# Editing a minibinder against a Planctomycetota peroxidase

The target was a peroxidase from a Planctomycetota bacterium, possibly a single domain of it.

Target sequence: MARDAELAEQVKEDFRTSKLEAQHKALCEWAEKLTLTPAECRREDIEGLKQAGWTEEQVVSAAQIIGYFNHLNRLADGLGIDLEPEMRDR

Starting binder: GRLRMTLEYPLPPYDIRQTVEIEGGENVRPKFLPAMRVVLLAALDNGDVARVTVTVRRNPDGSTTDTLTVRDEDGNLLARVRMTIRR

This is the structural model for those sequences.
Amino acid sequence: MARDAELAEQVKEDFRTSKLEAQHKALCEWAEKLTLTPAECRREDIEGLKQAGWTEEQVVSAAQIIGYFNHLNRLADGLGIDLEPEMRDR
Amino acid sequence: GRLRMTLEYPLPPYDIRQTVEIEGGENVRPKFLPAMRVVLLAALDNGDVARVTVTVRRNPDGSTTDTLTVRDEDGNLLARVRMTIRR
């Protein structure tokens, strides 16, 4: 689904208006919540992801990936470091 | 330099293998959230994530390299992010 450069750019700009399937949009929504407002995360969020088609194992894996990126965000912000993503156009 | 970040996502269709070095004195803070979403979706689309590992290595020059590696159950690489922090 995120196989071409156009979809990747759409997701980076605004995943909600992208061509992503509803299952993937739900994951992107959760990634945003876990990144910006982790204190507001609730058990119901996990149930919503499972209803969208994600297994518990996939949700845990996603949480680990999201957590690591947030670790990098905190290091970059706290140390004043530019961590340009490698997702830019080549 | 203060920071070197390498993004490696070697699986088609993405085939992203790029190193960005950031020299001292730069005060630019990238936001990873949009790129994180793309990497997250790509990793989950490429296979069933079975292992997420983070390793920290102290290099001989005193810098530290953190590596995030995402693999499926057969050990195939789904995504890798590498960040080197210099004092």
């Amino acid at each position: 689904m995120a196989r071409d450069a156009e979809l990747a750019e759409q997701v980076k700009e605004d995943f909600r208006t992208s061509k992503l399937e509803a299952q993937h949009k739900a994951l992107c929504e959760w990634a945003e919540k876990l990144t910006l407002t982790p204190a507001e995360c609730r058990r119901e969020d996990i149930e919503g992801l499972k209803q969208a088609g994600w297994t518990e194992e996939q949700v845990v894996s996603a949480a680990q990936i999201i957590g690591y990126f947030n670790h990098l965000n905190r290091l970059a912000d706290g140390l004043g470091i530019d961590l340009e993503p490698e997702m830019r156009d080549r | 330099g203060r920071l070197r970040m390498t993004l490696e996502y070697p699986l088609p269709p993405y085939d992203i293998r790029q190193t960005v070095e950031i020299e001292g004195g730069e005060n630019v803070r990238p936001k990873f959230l949009p790129a994180m979403r793309v990497v997250l979706l790509a990793a989950l689309d490429n296979g069933d994530v079975a292992r997420v590992t983070v390793t920290v290595r102290r290099n001989p020059d005193g810098s530290t390299t953190d590596t995030l590696t995402v693999r499926d159950e057969d050990g195939n690489l789904l995504a890798r992010v590498r960040m080197t922090i210099r004092r």

All structures and effects on binding are computed estimates, untested by experiment.

## 1. D15S

In the D15S mutant, the binder's predicted hold on the target was essentially unchanged. The edit removed a charge from strand 2, but neither version could be placed reliably on the target. The starting design remained the template, the best design so far and the basis for the next mutant.

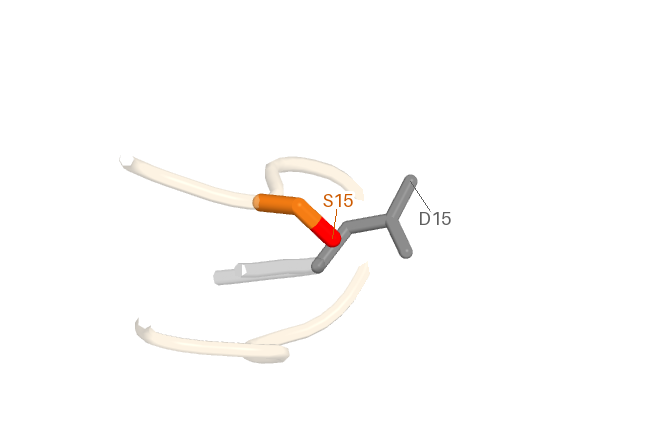
D15S, with the old side chain gray and the new one orange; target residues, otherwise blue, are too distant to appear. Here and below, any dashes link polar atoms that lie close in one sampled model; only those that persist from model to model count as bonds in the text.

## 2. L3W, L7I and R29Y

The L3W/L7I/R29Y mutant was predicted to engage the target about as strongly as the template did. It added aromatic rings to a loop and helix 1 and a β-branched residue to strand 1, without settling the binder's position.

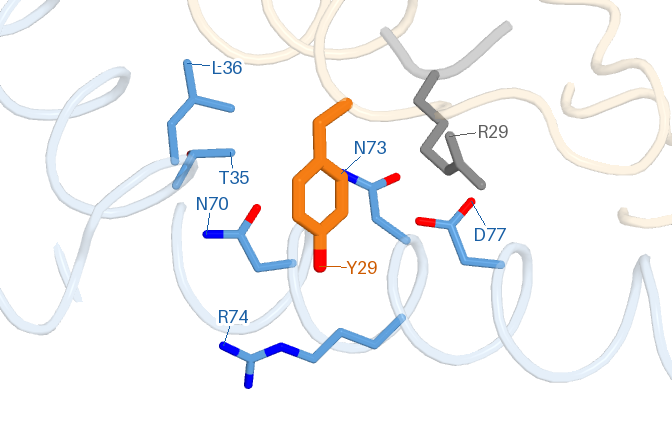
R29Y near target N70, N73, R74 and D77, with the old binder overlaid on the new pose.

## 3. F32Y

The binder bearing F32Y was modelled as binding about as tightly as the template. This helix 1 ring gained only a hydroxyl, and the binding mode stayed uncertain.

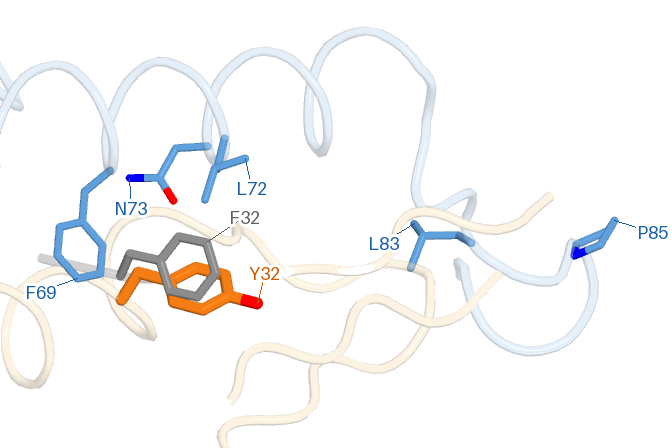
F32Y with target F69, L72 and N73.

## 4. D66Y

D66Y did little to move predicted binding. Exchanging a small acid on strand 4 for an aromatic ring produced no interface reliable enough to interpret.

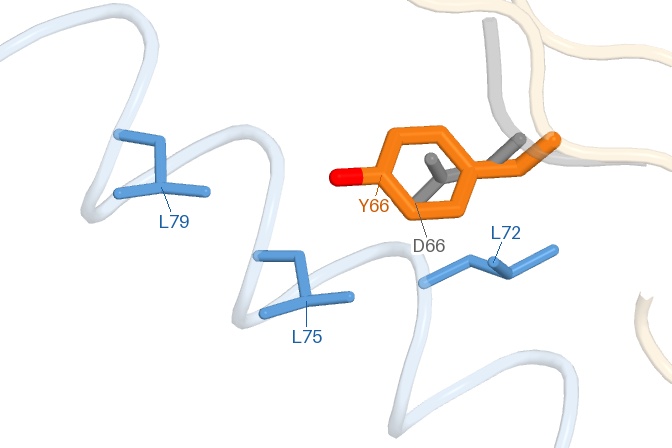
D66Y near target L72, L75 and L79, with the old binder overlaid on the new pose.

## 5. Y14F

The Y14F edit was roughly neutral for computed affinity. The loop residue kept its ring and lost its hydroxyl, but with the docking unresolved, this said little about either group.

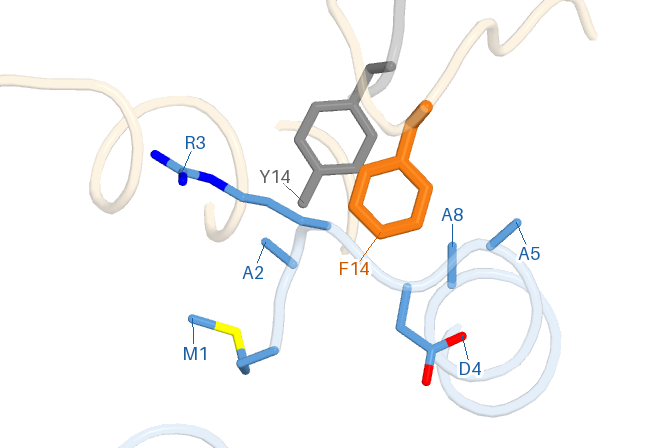
Y14F beside the target's N-terminal residues, including D4, A5 and A8.

## 6. L33Y, R37P and V38F

In the L33Y/R37P/V38F mutant, the binder's predicted hold was weaker, and the template was kept. All three edits lay in helix 1. Proline may have disrupted the helical hydrogen bonds, but its effect could not be separated from that of the bulkier rings, and there were no trustworthy contacts to consult.

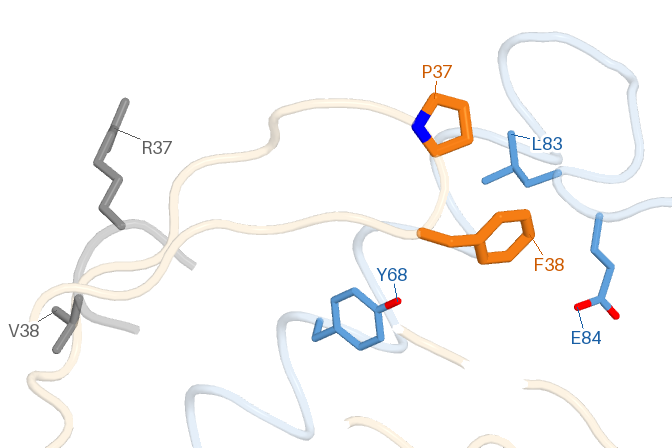
R37P and V38F near target Y68, L83 and E84, with the old binder overlaid on the new pose.

## 7. L3F

The L3F mutant was expected to engage the target about as strongly as the template did. A larger hydrophobic side chain in the binder's N-terminal loop left its placement in doubt.

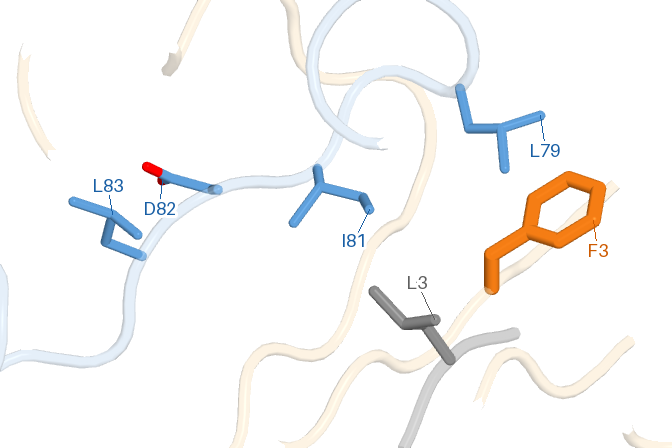
L3F with target L79, I81, D82 and L83.

## 8. L68R

The binder bearing L68R was predicted to bind less tightly than the template and was set aside. Neither docked convincingly, so contacts offered no explanation. Arginine may have put a charge on a part of strand 4 that needed burying.

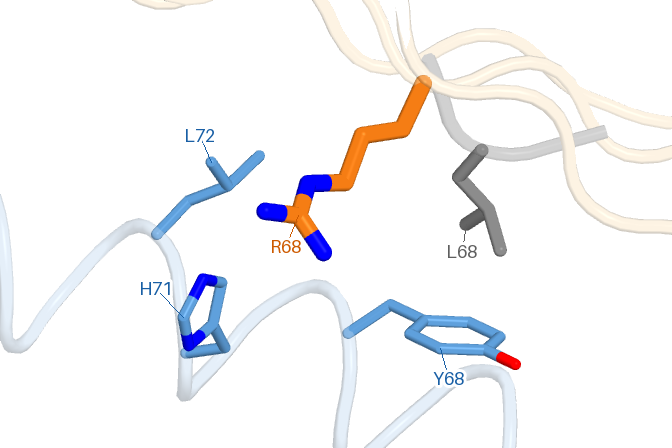
L68R with target Y68, H71 and L72.

## 9. P10E

P10E greatly improved predicted binding. The binder now took up a well-defined position, although its new E10 made no persistent contact with the target. The benefit was therefore probably indirect: proline restricts the backbone and lacks an amide hydrogen, so replacing it may have helped strand 1 adopt a suitable shape. This mutant became the template.

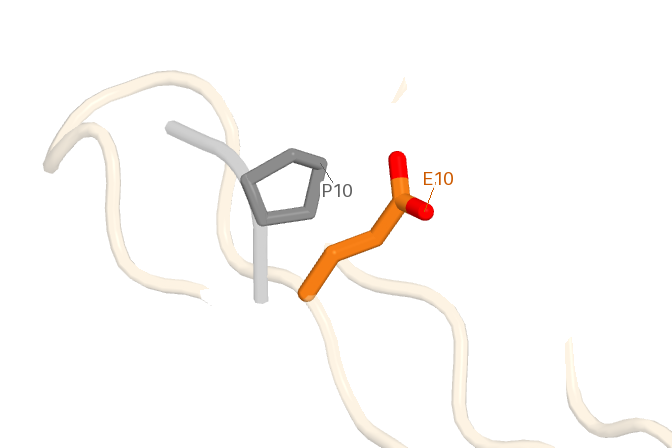
P10E, with the old binder overlaid on the new pose and no target residue near enough to show.

## 10. A35I, D45R and V52A

Together, A35I, D45R and V52A enhanced computed affinity. On helix 1, A35 had only grazed target F69, whereas the larger I35 packed against it. Loop residue D45 had hydrogen-bonded to target H24; R45 lay against that histidine and formed a salt bridge with target E21. Position 52, on strand 3, just brushed target Q64 before and after.

The binder also shifted. Its Y14 met target A8, and its V28 and R29 met target N73, while its M5 left target L75 and I81 and its P30 left target L36. Better hydrophobic packing and the new charge pair were both plausible contributors, but no edit was tested alone. All three entered the template.

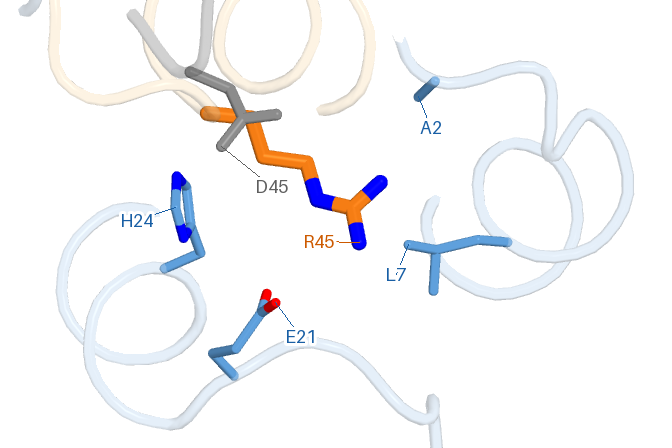
D45R with target L7, E21 and H24.

## 11. D66P

In the D66P mutant, the binder's predicted hold was about the same. The hydrogen bond from its backbone to target Y68 survived, while a hydrogen bond to target H71 gave way to packing against H71 and L72. The exchange may have been an even one, and the template kept D66.

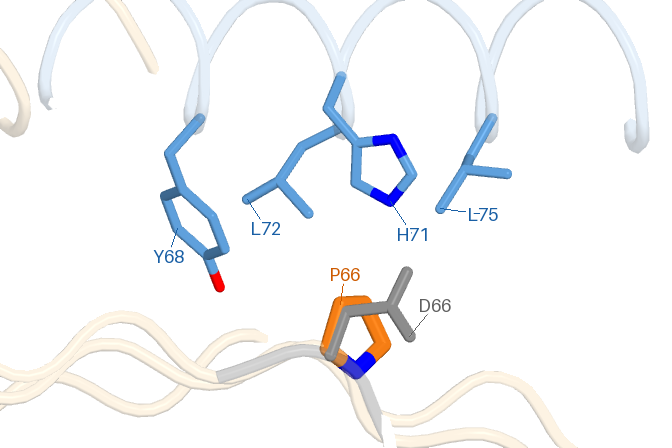
D66P with target Y68, H71, L72 and L75.

## 12. L3N, G24L and L40K

The L3N/G24L/L40K mutant was predicted to engage the target far less strongly than the template did. Binder L3 had rested on target L79, binder G24 had skimmed target G80, and binder L40, on helix 1, had nestled against target A62, I65 and I66. After the edits, the binder could no longer be placed reliably.

Burying lysine in that nonpolar patch would be costly, making L40K a natural suspect, though losing the other leucine or a flexible loop glycine could also have mattered. None of the edits was kept.

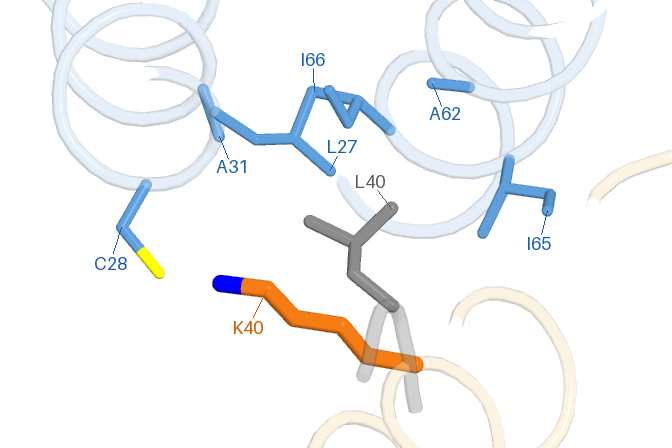
L40K with target L27, C28, A31, A62, I65 and I66.

## 13. G24T

The binder bearing G24T was modelled as binding about as tightly as the template. A glancing contact with target G80 was replaced by packing against target D82. The loop apparently tolerated a side chain here without profiting from it, and G24 stayed.

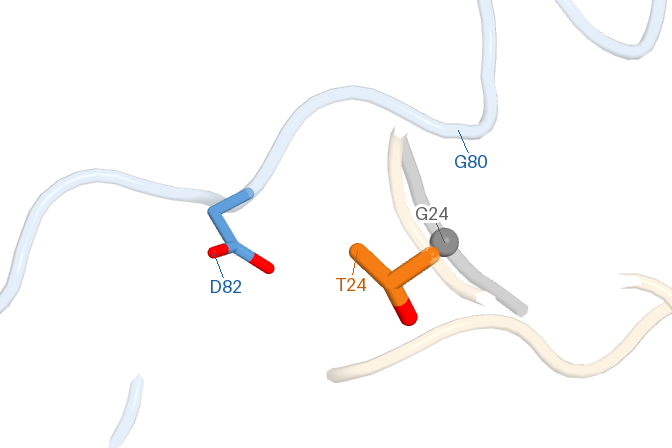
G24T with target G80 and D82.

## 14. R37L

R37L improved predicted binding. From helix 1, arginine had hydrogen-bonded to the backbone of target V11 and K12 while lying against V11, F15 and C28. Leucine gave up those bonds and kept the packing with target F15 and C28. Elsewhere, binder L33 traded target L36 for E32, and binder R45 picked up target L7.

This largely hydrophobic site probably suited leucine because the hydrogen bonds had not repaid the cost of stripping water from arginine's charge. R37L joined the template.

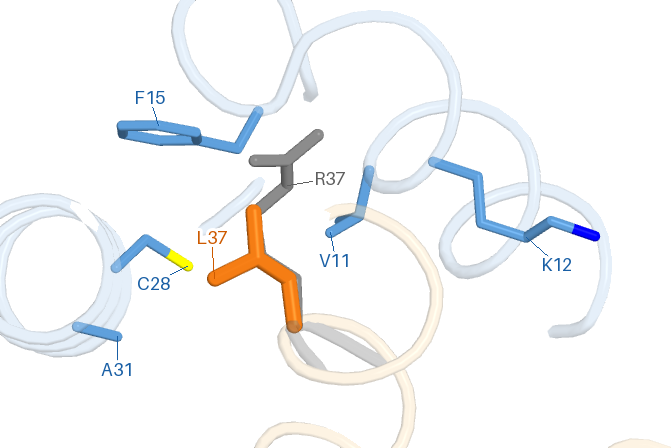
R37L with target V11, K12, F15 and C28.

## 15. L78W

The L78W edit reduced computed affinity and was dropped. Neither side chain at this strand 5 position made lasting contact with the target, yet the interface rearranged. Binder L40 gained target L27, and binder L41 moved from target L7 to V11 and C28, while binder L44 and R45 lost target Q58 and L7, respectively. The bulky indole may have disturbed the binder's own packing and nudged helix 1.

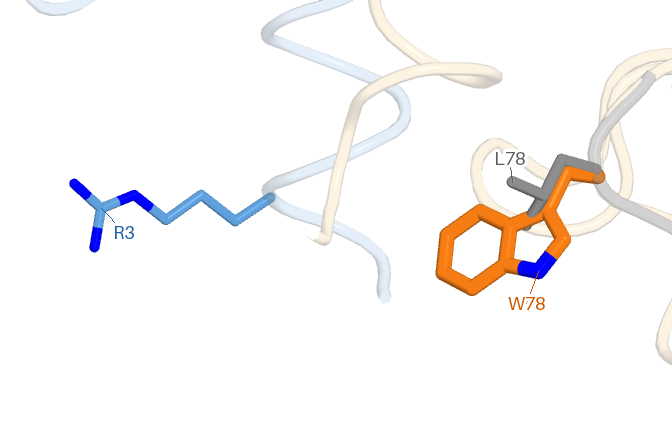
L78W with target R3.

## 16. F32V, N46D and A50Y

In the F32V/N46D/A50Y mutant, the binder's predicted hold was weaker. Its F32 had leaned on target L72, whereas the shorter valine met target F69. Binder A50 had made a backbone hydrogen bond to target S61, which tyrosine scarcely touched, and loop position 46 had no stable partner in either form. Binder M36 and L41 also changed partners, and L44 lost target Q58.

Losing either the ring or the hydrogen bond could have explained the decline, but the edits were not separated. The template stood.

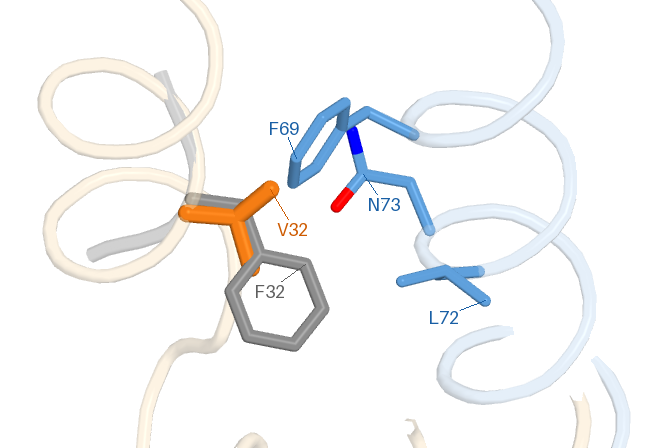
F32V with target F69, L72 and N73.

## 17. Y14E

The Y14E mutant was predicted to engage the target far less strongly than the template did, and was discarded. Tyrosine had lain against target D4 and A8; glutamate kept only a marginal contact with D4. Binder L37, L40 and L41 found new packing, but L41 and R45 lost target L7, and R45 also came off target H24.

The likely cause was losing the ring while placing a negative charge near an aspartate. The neutral Y14F result fitted that reading, though it came from a binder with no settled position.

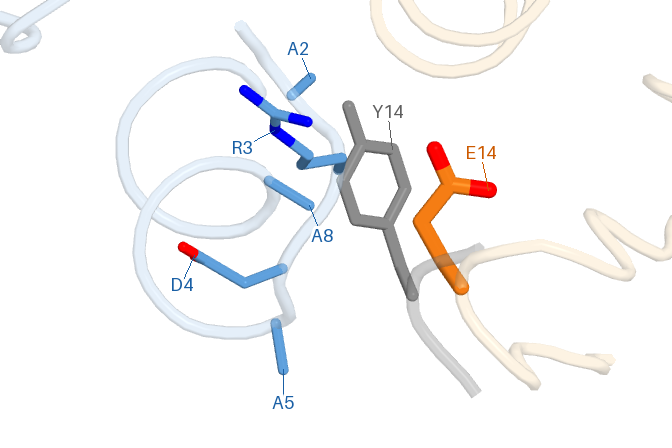
Y14E with target R3, D4, A5 and A8.

## The resulting design and the target's preferences

The best design carried P10E, A35I, R37L, D45R and V52A, and was predicted to bind far better than the starting binder.

Final binder: GRLRMTLEYELPPYDIRQTVEIEGGENVRPKFLPIMLVVLLAALRNGDVARATVTVRRNPDGSTTDTLTVRDEDGNLLARVRMTIRR

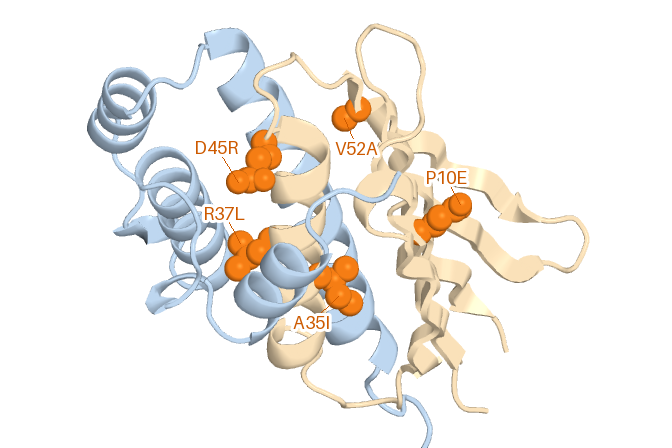
The final complex, with the target pale blue, the binder pale orange and the side chains that differ from the start as orange spheres.

The predictions favored a hydrophobic face on binder helix 1, laid against the target's helices. That meant leucine at 37 for target F15 and C28, leucine at 40 for target A62, I65 and I66, isoleucine at 35 for target F69, and an aromatic ring at 32 for target L72. Of these preferences, only that at 37 was isolated by a single edit. From the sheet, binder L68, V81, M83 and I85 extended the nonpolar surface along the target helix spanning I65 to L79.

Around this core, the models favored a ring at binder position 14 against target D4 and A8, probably arginine at 45 beside target E21, and a backbone at 50 able to reach target S61. Away from the interface, they strongly preferred glutamate to proline at binder position 10. They argued against an acid at 14, tryptophan at 78 and, with varying certainty, positive charges at 37, 40 and 68, where the target offered mainly hydrophobic partners.